# Reading substitutions in a minibinder against a WxL domain protein

The starting design is an 83-residue minibinder that lays a helix and two extended strands against a WxL domain-containing protein from Companilactobacillus farciminis. Every structure and binding outcome here comes from prediction, and none from measurement.

Target: MITIQSILITYTDGENYYISQTDLREFYSSPNIDTHIDFNQGTNVEKFLQTADFESFFDWGDLNLSTKEENEISLITYDNYGRKSNTINYSVIYQNKDLSLDVNDYRFNPVNLGGKKLISRQGDWDVKVNSYNAKCQLFAQQTSDFVLENNFNTVMNAGMIFKDENDDVRSLIDEKQLIAYDSTGGKVDKVTDVADAWDSDEGILLQLNGLNLPGEYSSELTWTLVDSDM

Starting design: MVRVEISDDVDEDGRPRLRVRLFTNEKDFKKVNKILLKVIIFTALEFPDAKEVLIIIFFLKNVEFEDGKYVYKGGKKFSFKIS

The two are predicted to dock like this:
């Protein structure tokens, strides 16, 4: 049976790091390495990273890698007969990404009993996506009922909806809904003001579905901002 | 925090390669590079027939990893008055 006995790592600039058979044996003999773990590819490598104390077994100098350009690393494995087994070429790229959402607590316009059934936003809502080097999607879902502020047993017969520019309506109750996206992904800081694009009868609105007791109700909407390059 | 995703990929010429996506909010590049070395050793041992590997290291600010995606997630209060 052919097994890996040693590894040579060569950087593009010609620096070399050699991992000996002794180093590999000491690494695999560490009590922090569990060879009986059931793995999938992602879980196995993350478990490996958490359970291995590499600083105790490998005296590596600082890697001199560029954070701005693609780096090339060559790795050569040697078998138990000292023969060159495989050459693996690594391309290593650093990418900075930033993605964040600025949102607040919001209000819908008040109504009188027997009034409008589709309720618009009170005031200007600031729903802002900050991005750098990231394509993104913004989702929203109503994650609680509207309940009366002084009586949590009183649930309003209502739900939040999203109405797009084509007058298509989607409920925010049953599943998260796509509210906005940005497919540009440029390496420049960008602020997207999502709610600024909505007319007063578009975007997130409140749909009343029946008679409700007077009072102030509140609910929770969960925002999810996703890096869509992933 | 460190997340690692390994998948099959093809290069621009259609040649097979291994793609590794490493996601971290670690700010110390020396620590990131040590994690990178661990990933390189892991792939060399677990994928000994690989010829080409692309490693992409994502520095993530203000996001969390959820259900295989990087997300910002939070609830906000919505209120309404009936008179």
């Amino acid at each position: 049976m052919i097994t890996i006995q040693s590894i040579l790592i060569t950087y593009t600039d010609g620096e070399n790091y050699y991992i000996s058979q002794t180093d590999l044996r000491e690494f695999y003999s560490s009590p922090n390495i569990d060879t009986h773990i059931d793995f999938n590819q992602g879980t196995n490598v993350e478990k490996f990273l958490q359970t291995a104390d590499f600083e105790s077994f490998f005296d590596w100098g600082d890697l001199n890698l560029s954070t701005k350009e693609e780096n090339e690393i060559s790795l050569i494995t040697y078998d138990n007969y000292g023969r060159k087994s495989n050459t693996i070429n690594y391309s290593v790229i650093y990418q900075n990404k930033d993605l964040s959402l600025d949102v607040n607590d919001y209000r819908f316009n008040p109504v009188n009993l027997g009034g409008k059934k589709l309720i618009s936003r009170q005031g200007d809502w600031d729903v802002k996506v900050n991005s750098y080097n990231a394509k993104c999607q913004l989702f929203a879902q109503q994650t609680s009922d509207f309940v009366l502020e002084n009586n949590f047993n009183t649930v309003m017969n209502a739900g939040m909806i999203f109405k797009d520019e084509n007058d298509d309506v989607r409920s925010l109750i049953d599943e998260k809904q796509l509210i906005a996206y940005d497919s540009t992904g440029g390496k420049v800081d960008k602020v997207t003001d999502v709610a600024d694009a909505w007319d007063s009868d578009e975007g997130i609105l409140l749909q009343l579905n029946g008679l409700n007791l007077p009072g102030e109700y509140s609910s929770e909407l969960t925002w999810t901002l996703v890096d869509s390059d992933m | 925090m460190v997340r690692v995703e390994i998948s099959d990929d093809v290069d621009e010429d259609g040649r097979p390669r291994l793609r590794v996506r490493l996601f971290t909010n670690e700010k110390d590049f020396k620590k990131v590079n040590k994690i990178l070395l661990k990933v390189i050793i892991f792939t060399a041992l677990e994928f000994p027939d690989a010829k080409e590997v692309l490693i992409i290291i994502f520095f993530l600010k203000n996001v969390e990893f959820e259900d295989g995606k990087y997300v910002y997630k939070g609830g906000k209060k919505f209120s309404f008055k009936i008179s």

The binder's helix rests on a largely hydrophobic surface that includes target Leu49, Phe54 and Trp60. Its third strand pairs with target residues 89 to 97, and its fourth runs between target stretches 105 to 113 and 215 to 227. Each design below makes substitutions in the parent, the best binder so far, and is compared with it.

## 1. Positions 41, 47 and 48

With isoleucine 41 to valine, phenylalanine 47 to aspartate and proline 48 to glycine, is the predicted binder poorer than the parent?

Yes, much poorer, with no reliable pose. In the parent, Ile41 packs against target Ile19, Phe54 and Trp60, Phe47 against target Gln41, and Pro48's backbone hydrogen-bonds to target Asn86. Reduced packing and a looser loop may both contribute.

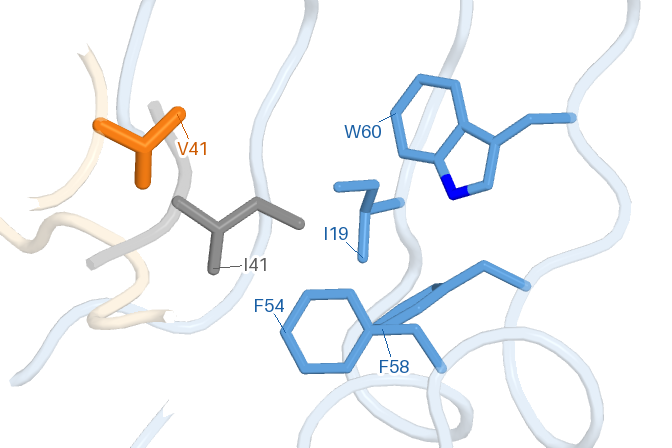
Isoleucine 41 to valine on the parent's pose, with the old side chain gray, the new one orange, and target Ile19, Phe54 and Trp60 blue. Each close-up shows one of several predicted models, with close polar atoms joined by dashes; the description keeps to bonds found in a majority of the models.

## 2. Positions 48, 59 and 78

After proline 48 to leucine, phenylalanine 59 to methionine and phenylalanine 78 to methionine, is the design expected to hold on as well?

No, it holds less well. The pose shifts, and positions 48 and 59 lose steady contact, including Phe59's pairing with target Gln95 and Lys97. Met78 keeps most of its hydrophobic pocket but misses target Trp223. No substitution can be blamed individually.

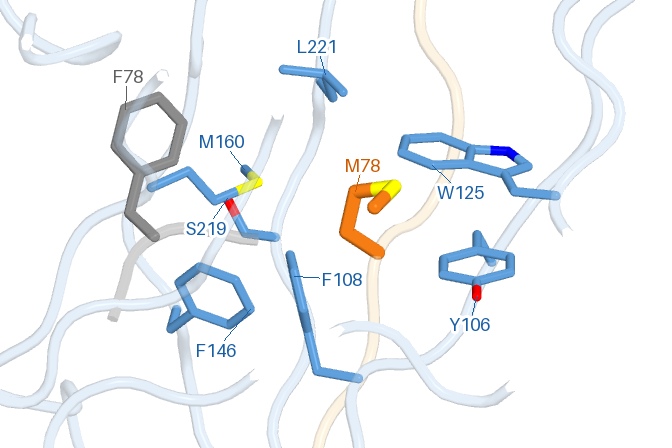
Phenylalanine 78 to methionine in the new pose, with target Tyr106, Phe108, Trp125 and Met160.

## 3. Positions 6, 51 and 53

What verdict would you predict for isoleucine 6 to glutamine, lysine 51 to leucine and valine 53 to arginine?

Unfavourable; predicted binding goes down. The binder shifts, Gln6 leaves target Val45, and positions 51 and 53 stop pairing with target Asn89. Val53 also packs on target Tyr90 in the parent, a spot that may suit a long, charged arginine poorly.

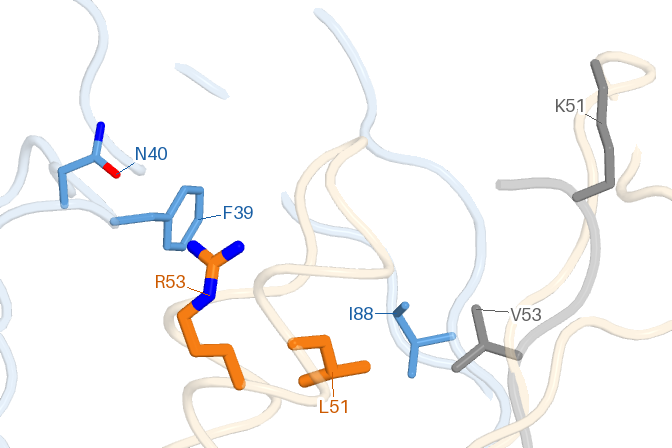
Valine 53 to arginine and lysine 51 to leucine in the new pose, with target Phe39, Asn40 and Ile88.

## 4. Positions 42 and 56

Do phenylalanine 42 to tyrosine and isoleucine 56 to leucine help, hurt or leave predicted binding unchanged?

They are about neutral, so the parent stays. Tyr42 keeps the ring packing against target Asn44, Val45 and Phe48. Leu56 still touches target Gln95 and adds Ile93, which binder Leu54 gives up. Both substitutions preserve side-chain character, which probably explains the tolerance.

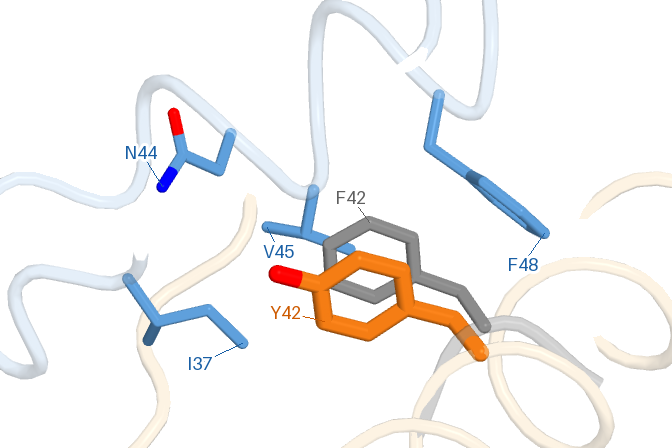
Phenylalanine 42 to tyrosine, with target Asn44, Val45 and Phe48.

## 5. Positions 35, 36 and 76

Do isoleucine 35 to glutamate, leucine 36 to glutamate and lysine 76 to isoleucine give a poorer predicted binder?

Yes, far poorer, and its placement is uncertain. The parent's Ile35 and Leu36 cover target Leu49 and Val92, where burying carboxylates would probably be costly. Isoleucine may also lack Lys76's reach along target Val103, Asn104 and Trp223.

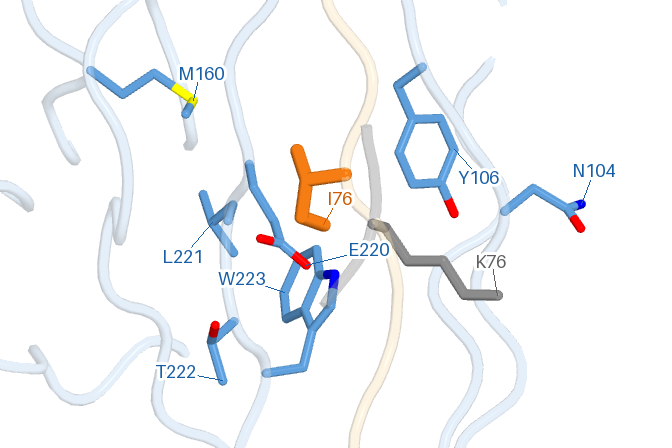
Lysine 76 to isoleucine on the parent's pose, with target Asn104, Leu221 and Trp223.

## 6. Positions 33, 48 and 52

With asparagine 33 to leucine, proline 48 to glycine and glutamate 52 to glutamine, does the modelled grip hold up?

No, it weakens greatly, and no dependable pose emerges. Leucine cannot make Asn33's hydrogen bonds to target Tyr94 and the Leu63 backbone. Glutamine could in principle keep Glu52's bond to target Asn89. Glycine 48 again accompanies a loss, though never on its own.

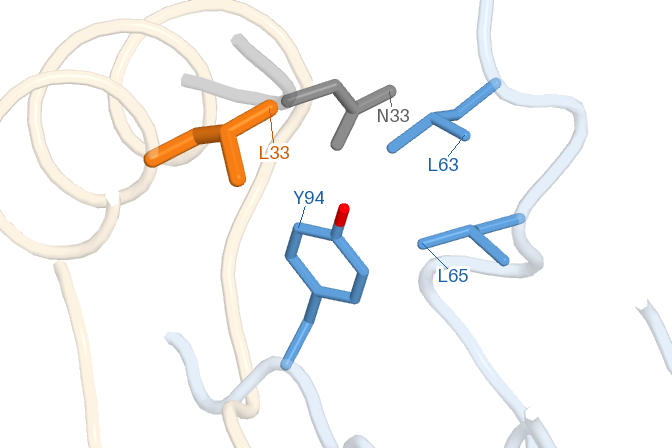
Asparagine 33 to leucine on the parent's pose, with target Leu63, Leu65 and Tyr94.

## 7. Positions 45, 53 and 77

How would you judge leucine 45 to tyrosine, valine 53 to tryptophan and lysine 77 to asparagine?

Strongly unfavourable; predicted binding collapses, leaving no credible pose. In the parent, Leu45 fits against target Ile4 and Tyr28, and Lys77 lies along target Asp105. The new rings may crowd the interface. Tryptophan, like arginine earlier, is much larger than the valine beside target Tyr90.

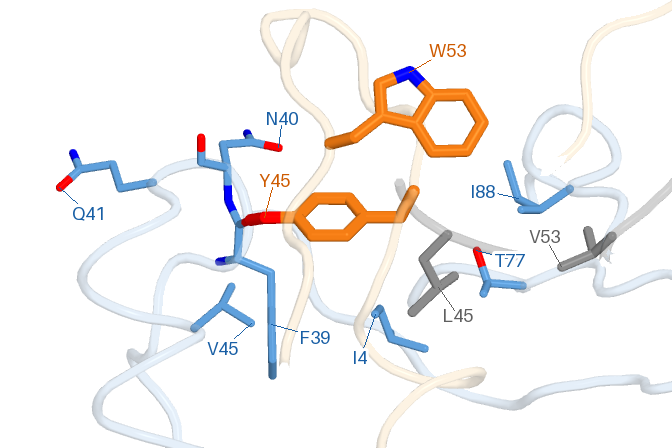
Leucine 45 to tyrosine and valine 53 to tryptophan, with target Ile4, Phe39 and Ile88.

## 8. Positions 38, 55 and 83

Are lysine 38 to phenylalanine, isoleucine 55 to lysine and serine 83 to aspartate predicted to help, hurt or be neutral?

They hurt badly, and the complex cannot be modelled with confidence. Lysine 55 would bring charge where isoleucine packs on target Tyr90 and Val92. A rigid ring may not fit where Lys38 lies on target Leu49 and Phe54. Ser83 binds through its backbone, so aspartate's effect is unclear.

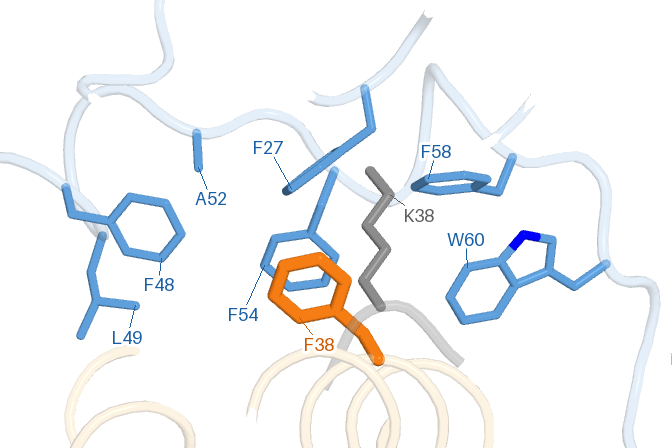
Lysine 38 to phenylalanine, with target Phe48, Leu49 and Phe54.

## 9. Positions 50, 72 and 82

Is a design with alanine 50 to proline, tyrosine 72 to leucine and isoleucine 82 to leucine expected to bind more poorly?

Yes, by a wide margin. The pose moves, and Pro50 loses alanine's glancing contact near target Asn86. Leu72 packs on target Leu225 instead of Leu101, while Leu82 misses target Tyr217. Both keep their backbone pairing, which suggests that pairing alone is not enough.

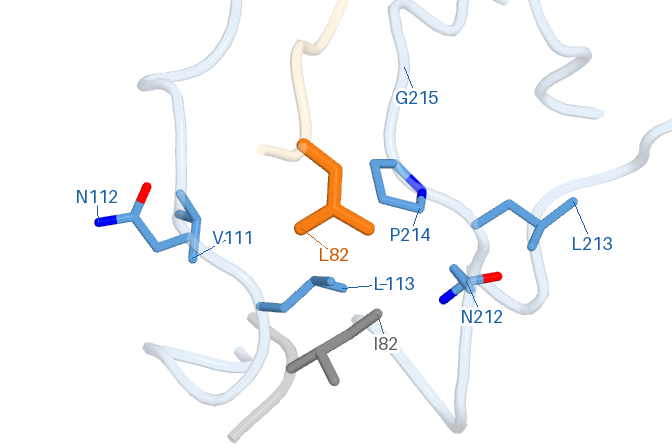
Isoleucine 82 to leucine in the new pose, with target Leu113, Asn212 and Pro214.

## 10. Positions 4 and 23

After valine 4 to lysine and phenylalanine 23 to glutamate, is the predicted hold as good as before?

No, it is far weaker, with no settled pose. The parent's Val4 packs on target Val45 and Glu46, and Phe23 on target Met230. Charging these hydrophobic strand positions could disturb both the interface and the binder's own fold.

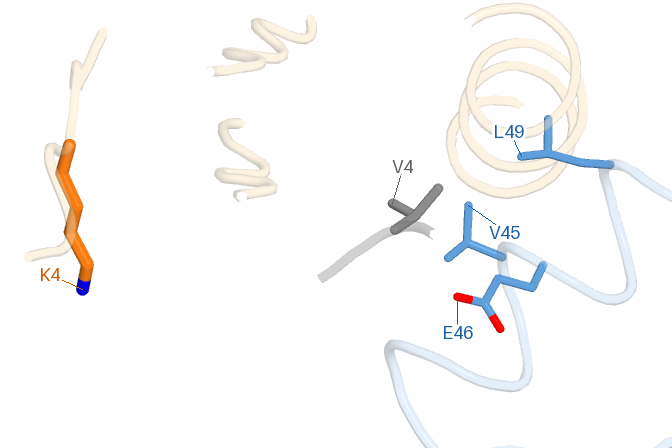
Valine 4 to lysine on the parent's pose, with target Val45, Glu46 and Leu49.

## 11. Positions 52, 58 and 80

What is your verdict on glutamate 52 to alanine, phenylalanine 58 to tryptophan and phenylalanine 80 to tryptophan?

Very unfavourable; predicted binding drops sharply and the pose is unresolved. Phe80 sits enclosed by target residues including Phe108, Ile119, Met156 and Leu206, perhaps leaving no room for tryptophan. The design also enlarges the ring against target Gln95 and Lys97 and removes Glu52's hydrogen bond to target Asn89.

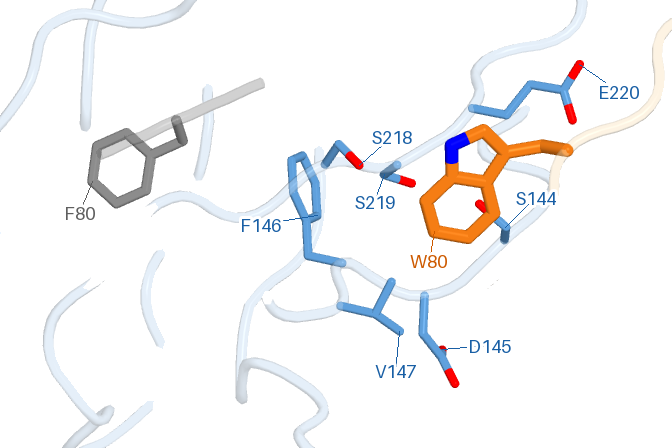
Phenylalanine 80 to tryptophan on the parent's pose, with target Phe146, Ser218 and Ser219.

## 12. Positions 40 and 79

Rate the predicted effect of isoleucine 40 to leucine and serine 79 to lysine: helpful, harmful or neutral?

Helpful, and this design becomes the parent. Leu40 keeps target Tyr90 and also reaches Ile9, Trp60 and Ile73. Lys79 gives up serine's hydrogen bond to target Arg107 but packs against it, despite their like charges, and forms a salt bridge with target Glu149. Either substitution could account for the gain.

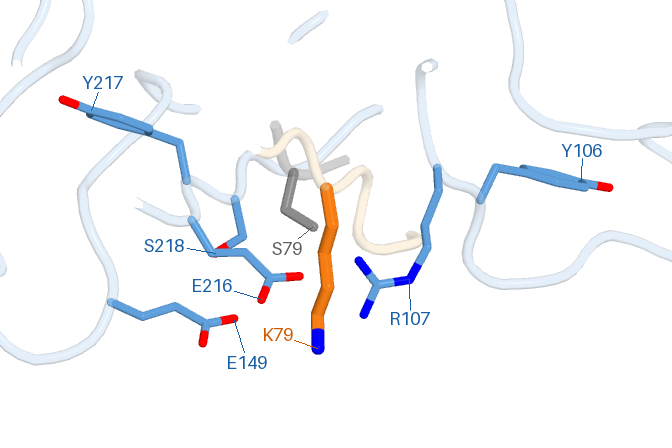
Serine 79 to lysine, with target Arg107, Glu149 and Ser218.

## 13. Positions 29, 80 and 81

Do phenylalanine 29 to glutamate, phenylalanine 80 to isoleucine and lysine 81 to alanine make a poorer predicted binder?

No, a better one, and all three carry forward. Glu29 only grazes the target, where phenylalanine packed on Thr67 and Tyr94. Ile80 loses some neighbours but keeps target Phe108, Ile119, Met156 and Leu206 and adds Phe146. Ala81 retains the backbone pairing with target Val111. A smaller residue may suit the pocket at 80, though the contacts do not clearly explain the gain.

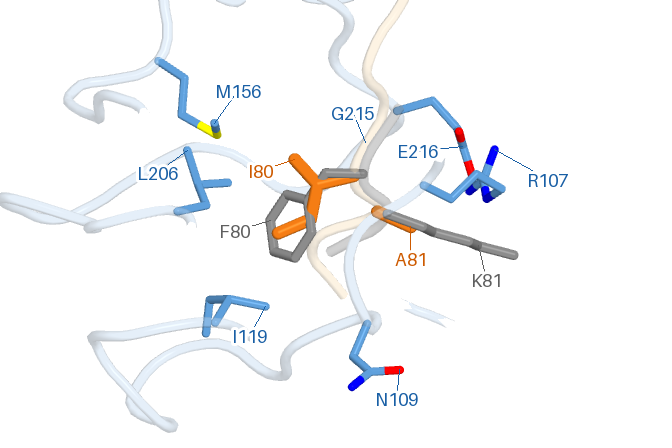
Phenylalanine 80 to isoleucine and lysine 81 to alanine, with target Arg107, Ile119, Met156 and Leu206.

## 14. Positions 59, 71 and 82

With phenylalanine 59 to methionine, valine 71 to asparagine and isoleucine 82 to valine, is the design expected to hold on as well?

Yes, and even better, making it the new parent. Asn71 trades packing on target Val226 for Leu99 and hydrogen-bonds to the target backbone at Leu225 and Asp227. Val82 exchanges target Leu113 and Met156 for Val111 and Leu213, keeping Tyr217. Met59 preserves phenylalanine's contacts here, so its detachment in design 2 probably reflected that design's context.

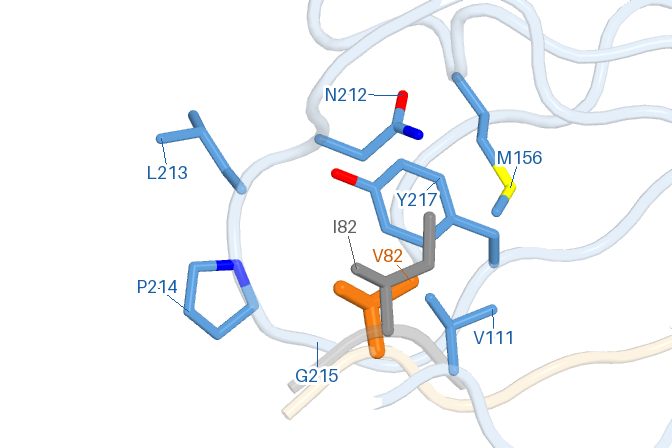
Isoleucine 82 to valine, with target Val111, Leu213, Pro214 and Tyr217.

## 15. Positions 61, 74 and 82

How would you call lysine 61 to leucine, glycine 74 to alanine and valine 82 to isoleucine?

Highly unfavourable; predicted binding plunges, with no trustworthy pose. Gly74 pairs with target Trp223, where even a methyl group may not fit, and leucine removes the positive charge beside target Asp98. Earlier parents dock with Ile82, so that reversal seems unlikely to be the whole cause.

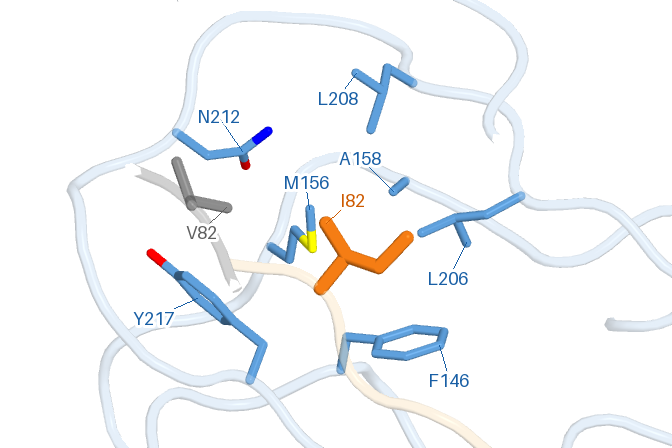
Valine 82 to isoleucine on the parent's pose, with target Met156, Asn212 and Tyr217.

## 16. Positions 23 and 39

Should phenylalanine 23 to aspartate and valine 39 to methionine help, hurt or be neutral in the prediction?

They hurt greatly, and no convincing pose is found. The parent's Phe23 packs on target Lys97 and Met230, and Val39 on target Leu49. As in design 10, an acid at 23 accompanies a large loss, though the longer methionine could also crowd the helix.

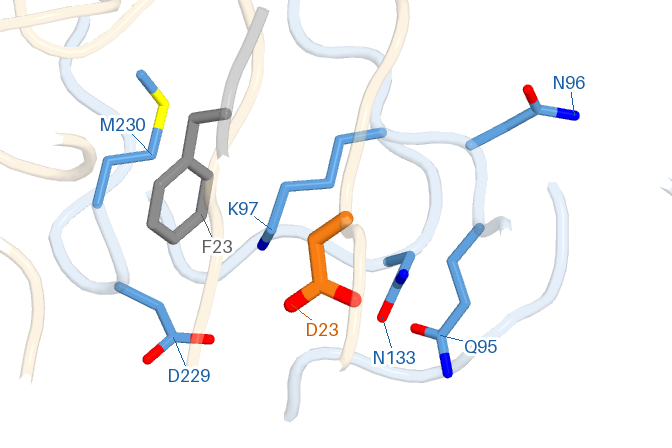
Phenylalanine 23 to aspartate on the parent's pose, with target Lys97, Asp229 and Met230.

## The best design

Design 14 is the best overall, predicted to bind far better than the start and with a confidently modelled interface. It carries Glu29, Leu40, Met59, Asn71, Lys79, Ile80, Ala81 and Val82.

Its sequence: MVRVEISDDVDEDGRPRLRVRLFTNEKDEKKVNKILLKVLIFTALEFPDAKEVLIIIFMLKNVEFEDGKYNYKGGKKFKIAVS

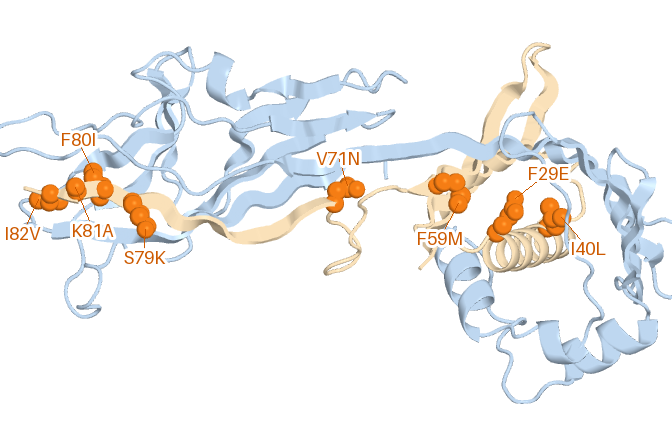
The whole final complex, with the target pale blue, the binder pale orange and side chains that differ from the start as orange spheres.

## What this target wants

The predictions favor a binder that pairs its backbone with the target along positions 51 to 61 and 71 to 83 and fills the neighbouring hydrophobic pockets. Because substitutions come in groups, each single-position preference is an inference.

On the binder's strands, the favored pattern is hydrophobic Val4, Phe23, Val53 and Ile55, aromatic Tyr72 and Phe78, glycine at 74, and compact branched residues at 80 and 82. On the helix, it is nonpolar side chains at 35, 36, 39, 41 and 45, leucine at 40 and an aromatic ring at 42. Polar residues suit positions with a partner: Asn33 and Asn71 with the target backbone, and Lys79 with target Glu149.

The predictions disfavor charges at binder positions 4, 23, 35, 36 and 55, extra bulk at 45, 53, 74 and 80, and replacing Pro48.